Scientist: The target is an AB hydrolase-1 domain-containing protein from asterids: MEKVEHKTMRVNGINMHIAEMGQGPIVLFLHGFPELWYSWRHQMQFMAAHGYRVVAPDLRGFGDTTGAPKGDFTKFTTLHVVGDLVELLNIIAPDRKVFLVGHDWGAVMAWALCLYRPDKIKALVNMM

The starting minibinder is: MILLYLSKDFDKDFLELILEAFFEARKENGDGGSEELERALEELLEQIENQNPSRDTIYRIPISQ

Colleague: Every structure and outcome here is computed rather than measured.

Scientist: Does the first round, S7E/L17D/F22L, hurt or help binding?

Colleague: Neither, by prediction, so the parent sequence, our best so far, stays. Binder position 7 trades a hydrogen bond to the target's Lys122 backbone for a salt bridge with Lys97. Asp17 gives up leucine's contacts with target Phe46 and His50 but hydrogen-bonds to Tyr52. Leu22 keeps target Met127 while losing Trp40 and Val101. Gains and losses may cancel.

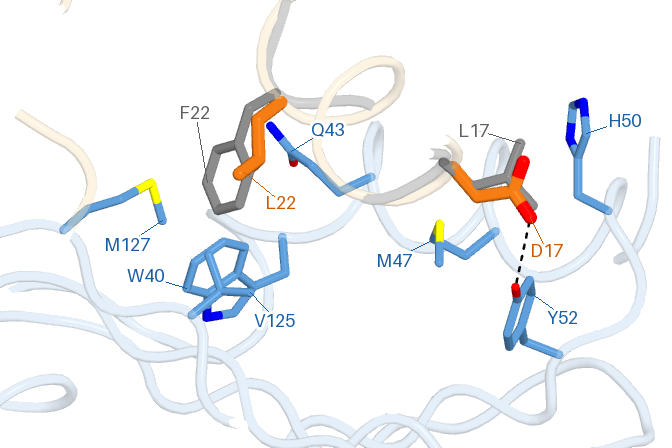
L17D/F22L, with old side chains gray, new ones orange and target residues blue, including Trp40, Met47, Tyr52 and Met127. Only one of the repeated predictions is pictured each time, with dashes for its possible hydrogen bonds; a bond that most other predictions lack is treated as absent in the text.

Scientist: Is L17P neutral as far as binding goes?

Colleague: Yes, it is predicted to be neutral, and it isn't kept. Proline holds on to target Met47 and His50 but loses Phe46, while binder Asp9 gains a salt bridge with target Lys97. Proline often strains helices, yet this spot in the binder's first helix appears tolerant.

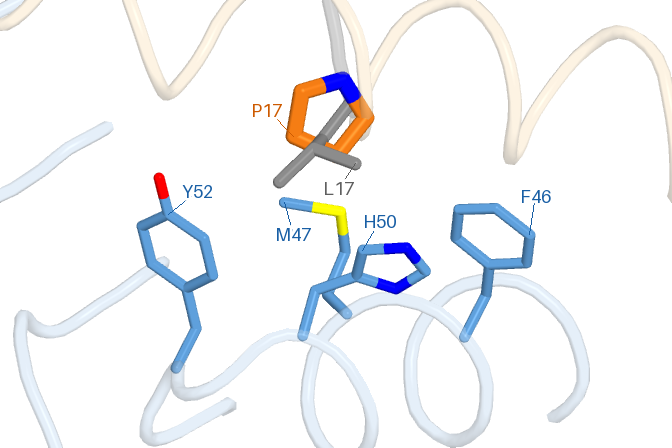
L17P beside target Phe46, Met47, His50 and Tyr52.

Scientist: Does E24I outperform the parent sequence?

Colleague: No, predicted binding is on par, so nothing changes. Glutamate and isoleucine both rest against target Phe46, suggesting that either side chain's carbons can serve that ring.

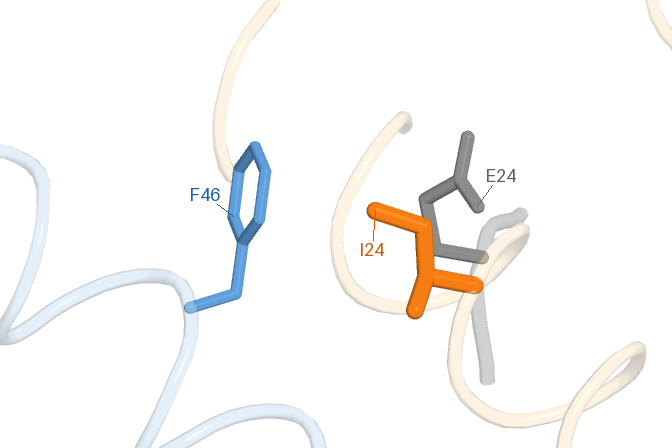
E24I next to target Phe46.

Scientist: Suppose D9Y/F14Y/I18T is introduced. What happens to binding?

Colleague: It is predicted to weaken sharply, and the swaps are dropped. In the parent sequence, Asp9 only grazes target Lys122, but Phe14 nestles among target Val27, Met47, Tyr52 and Phe99, and Ile18 meets target Phe29, Met47 and Val101. The variant can't be placed reliably. Burying hydroxyls in that greasy patch may be costly, though no swap is isolated.

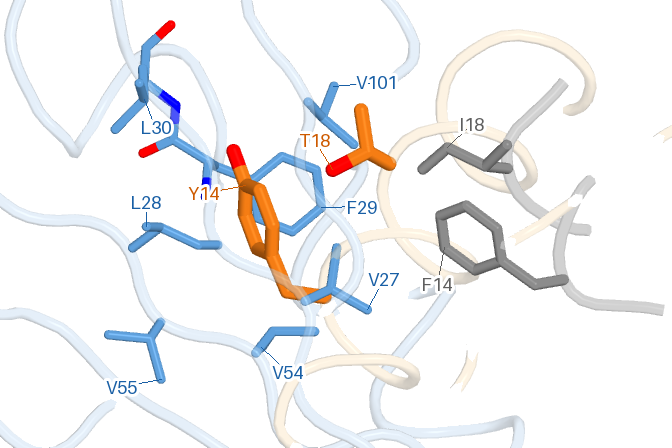
F14Y/I18T laid onto the earlier design's pose, near target Val27, Phe29 and Val101.

Scientist: Does E28L hurt or help?

Colleague: Neither, in the predictions, and it is left behind. Binder Glu28 lies against target His42 and hydrogen-bonds to it. Leucine keeps only the packing, so that bond seems dispensable.

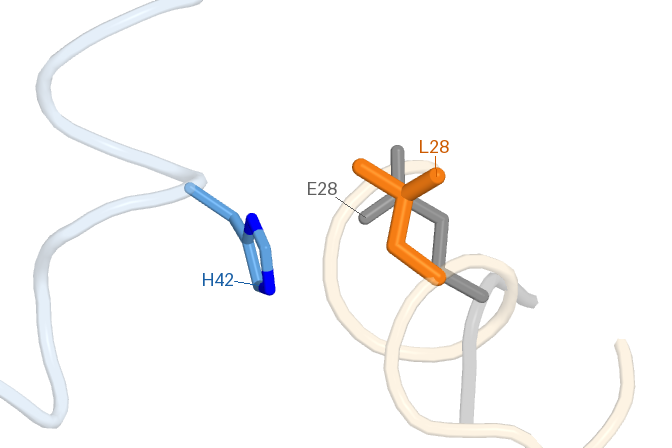
E28L beside target His42.

Scientist: Is K12R/F23Y/E28R a neutral change?

Colleague: No, it is predicted to be beneficial, and it becomes the parent sequence. Binder positions 12 and 23 have no lasting target contact before or after, and Arg28 lets go of target His42. Elsewhere, binder Leu3 gains target Trp111, binder Leu37 reaches target Met127, and binder Asp9 pairs with target Lys97. The benefit may be indirect, and no single swap can claim it.

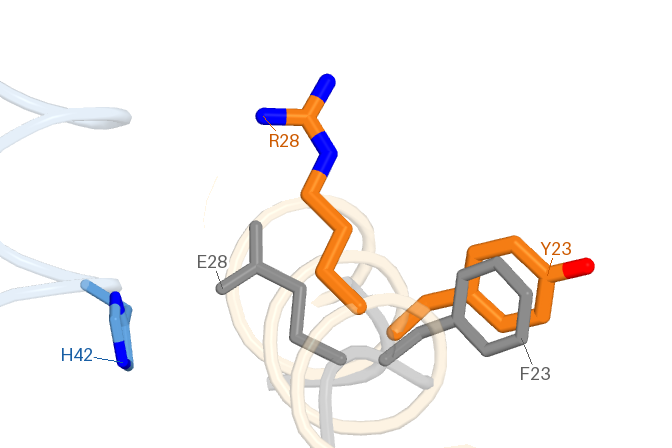
F23Y/E28R with target His42.

Scientist: Is it fair to say that F22H outperforms this parent sequence?

Colleague: No, it is predicted to bind less well and is discarded. Binder Phe22 spans target Trp40, Gln43, Val101 and Met127, whereas histidine retains only Met127. Binder Asn29 also loses its hydrogen bond to target His42. A smaller, more polar ring probably suits this largely hydrophobic pocket poorly.

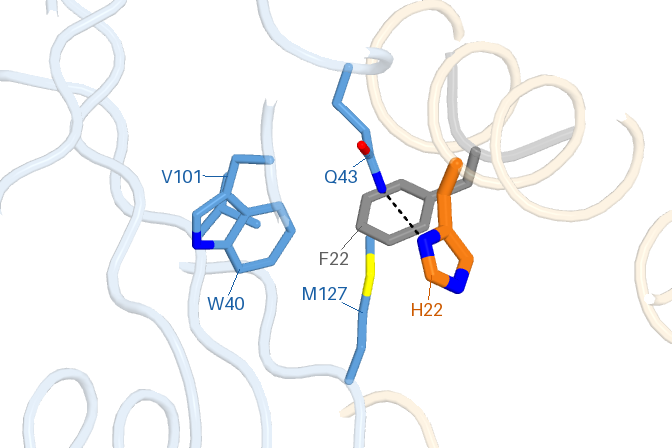
F22H among target Trp40, Gln43, Val101 and Met127.

Scientist: What would happen with L6W/F10W/I18H?

Colleague: Predicted binding falls steeply, so the parent sequence stands. Beforehand, binder Leu6 brushes target Lys122 and Ala123, Phe10 leans on that same lysine, and Ile18 sits in its hydrophobic patch. Afterwards, no dependable arrangement emerges. The bulky tryptophans, the polar histidine or both could be responsible.

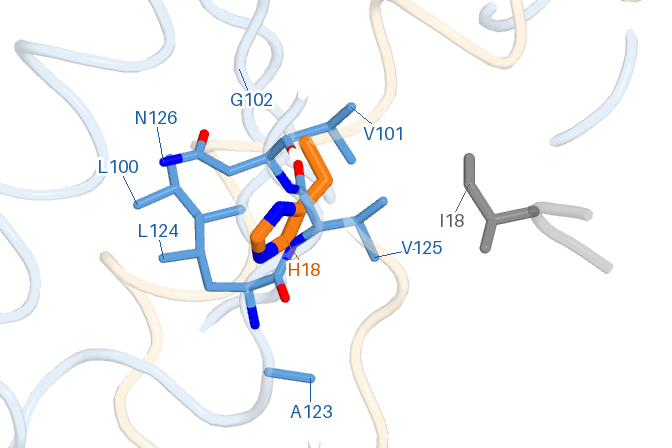
I18H laid onto the earlier design's pose, near target Val101, Ala123 and Val125.

Scientist: Does I63Y hurt or help?

Colleague: It helps predicted binding and is carried forward. Ile63, in a binder loop, makes no persistent contact, while tyrosine just reaches target Met127 and Met128. The longer side chain may extend the interface, though so light a touch hardly explains the gain.

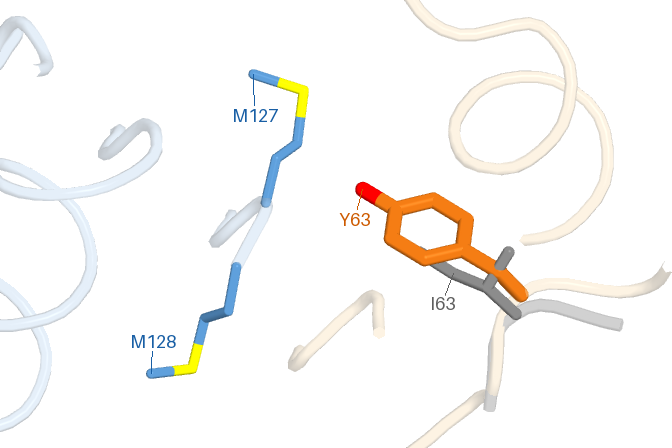
I63Y near target Met127 and Met128.

Scientist: Is the round with F14L/A21S/F22T neutral?

Colleague: No, it is predicted to be severely detrimental and isn't adopted. Binder Phe14 and Phe22 fill hydrophobic pockets, and Ala21 fits against target Gln43, Phe46 and Met47. The variant's placement is too uncertain to give new contacts. Removing both rings while adding hydroxyls plausibly undermines the helix's binding face.

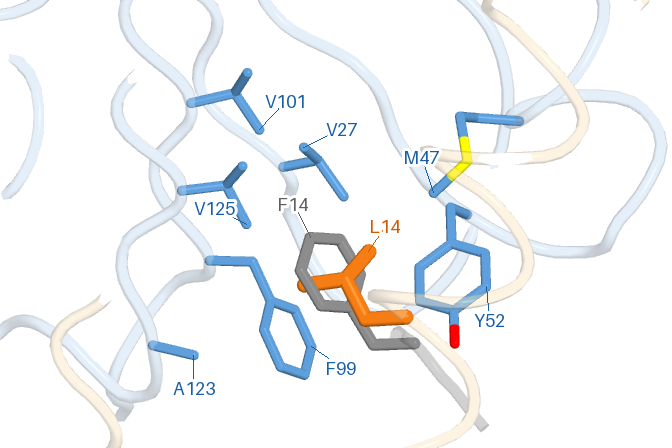
F14L amid target Val27, Met47, Tyr52 and Phe99.

Scientist: Does Y5F/L17P/N29K outperform the parent sequence?

Colleague: No, its modelled binding is far weaker, and it is set aside. Binder Phe5 keeps the backbone hydrogen bond and packing with target Leu124 but loses tyrosine's contacts with Cys114 and Ile121. Pro17 loses target Tyr52, and Lys29 abandons asparagine's bond to target His42. L17P alone is neutral in an earlier background, which points toward the other swaps without clearing proline here.

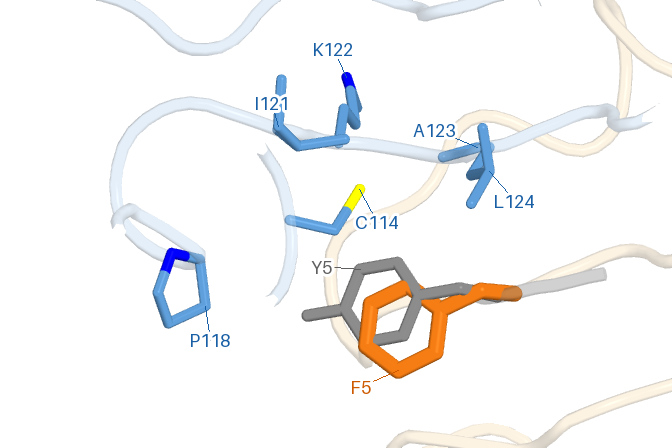
Y5F beside target Cys114, Ile121 and Leu124.

Scientist: Suppose L4V/D13R/L17D goes in. What happens?

Colleague: Binding is expected to improve, and this becomes the parent sequence. On the binder's first strand, Leu4 presses on target Val125, whereas Val4 only skims Leu124. Position 13 goes from grazing target Tyr52 to grazing His50 too. Asp17 loses target His50, keeps Met47 and Tyr52, and adds a hydrogen bond to that tyrosine. The bond may contribute, but it also appears in the neutral first round, so the credit belongs to the set.

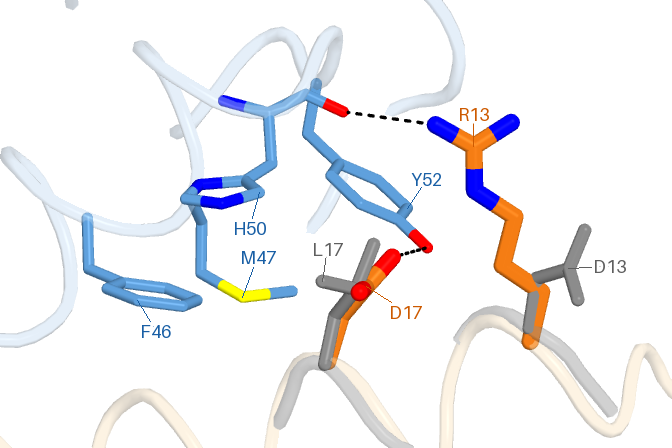
D13R/L17D near target Phe46, Met47, His50 and Tyr52.

Scientist: Does I18V/F22V/N29R hurt or help?

Colleague: It hurts predicted binding greatly and is dropped. Binder Val18 loses target Phe29 while picking up Val125, and binder Val22 retains only target Met127. Arg29 trades target His42 for a hydrogen bond to the Ser39 backbone, bringing its positive charge near target Arg41. Underfilled pockets and repulsion could both matter.

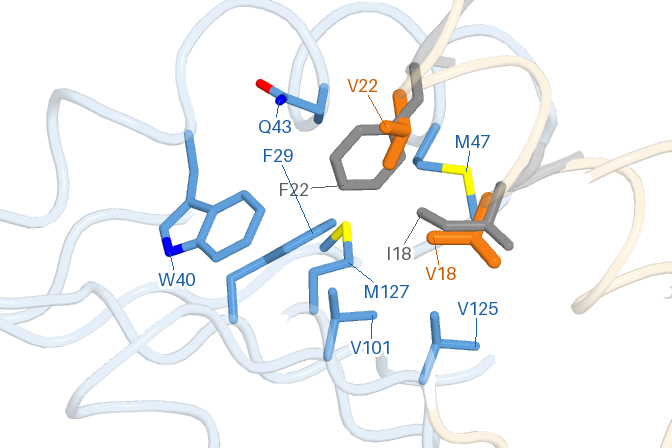
I18V/F22V among target Phe29, Trp40, Val101 and Met127.

Scientist: Is V4T neutral?

Colleague: No, the prediction is detrimental, so valine stays. Both residues make only glancing contact with the target strand around Leu124. However, binder Ile2, Phe22 and Leu37 lose target Met127, Val101 and Val125, respectively. Threonine is about valine's size, so its hydroxyl may unsettle the surrounding hydrophobic packing.

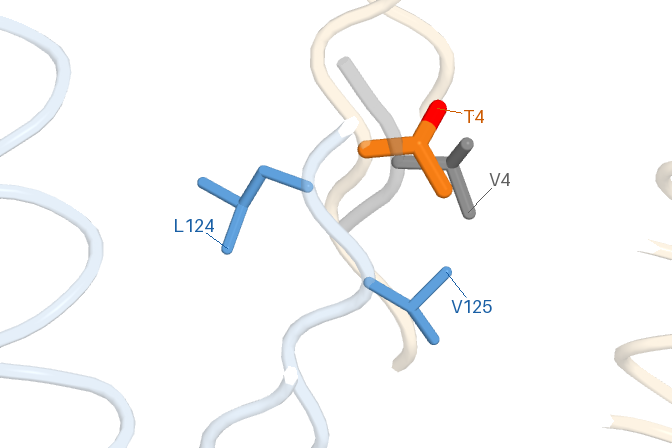
V4T beside target Leu124 and Val125.

Scientist: Does Y5M/D9E/I18F outperform the parent sequence?

Colleague: No, it is predicted to underperform badly and isn't kept. Binder Met5 loses target Ile121, while Glu9 preserves the salt bridge to target Lys97. Phe18 leaves target Met47 and reaches Val125 and Met127, and binder Phe22 loses target Trp40. The larger residue at 18 may crowd its neighbours, though the effects can't be separated.

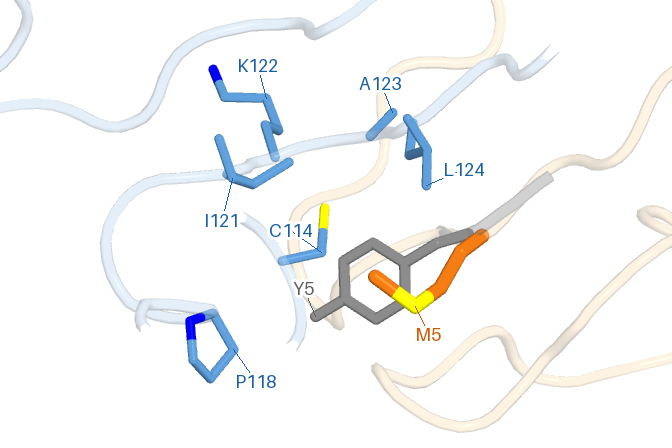
Y5M near target Cys114, Ile121 and Leu124.

Scientist: What would S64N do to binding?

Colleague: Little change is predicted, and the parent sequence stays. Neither serine nor asparagine engages the target consistently from this binder loop.

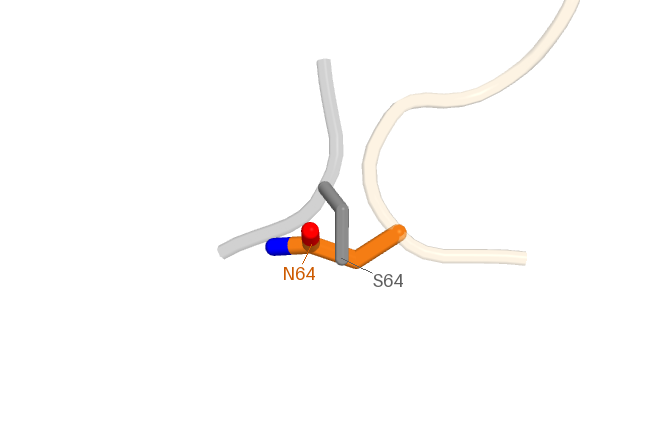
S64N, with no target residue close enough to draw.

Scientist: Which design comes out best overall?

Colleague: The one carrying L4V/K12R/D13R/L17D/F23Y/E28R/I63Y, which has a confidently modelled interface and is predicted to bind far better than the start: MILVYLSKDFDRRFLEDILEAFYEARKRNGDGGSEELERALEELLEQIENQNPSRDTIYRIPYSQ

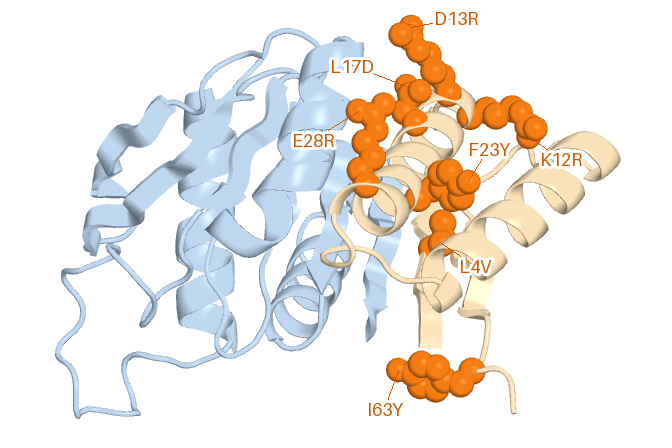
The final complex, with the target pale blue, the binder pale orange and side chains that differ from the start as orange spheres.

Scientist: So what does this target want from a binder?

Colleague: The predictions favor a strand paired with the target's own, alongside a helix with a hydrophobic face. Binder Met1, Leu3 and Tyr5 make backbone hydrogen bonds with target Met128, Asn126 and Leu124. Tyrosine at 5 also covers target Cys114 and Ile121, and position 4 does better with valine than threonine.

On the binder's helix, they favor Phe14, Ile18, Ala21 and Phe22 against the target surface around Phe29, Trp40, Met47 and Val101. Of these, only position 22 is probed alone, and leucine there is tolerated in one combination. Polar binder residues suit the rim: Asp9, Asp17 and Asn29 meet target Lys97, Tyr52 and His42. Tyrosine is preferred to isoleucine at 63, near target Met128, while positions 24 and 28 are forgiving.

The predictions argue against polar side chains in the hydrophobic core and, less certainly, against resizing binder Ile18, shrinking several core residues together, or placing positive charge at binder position 29, near target Arg41.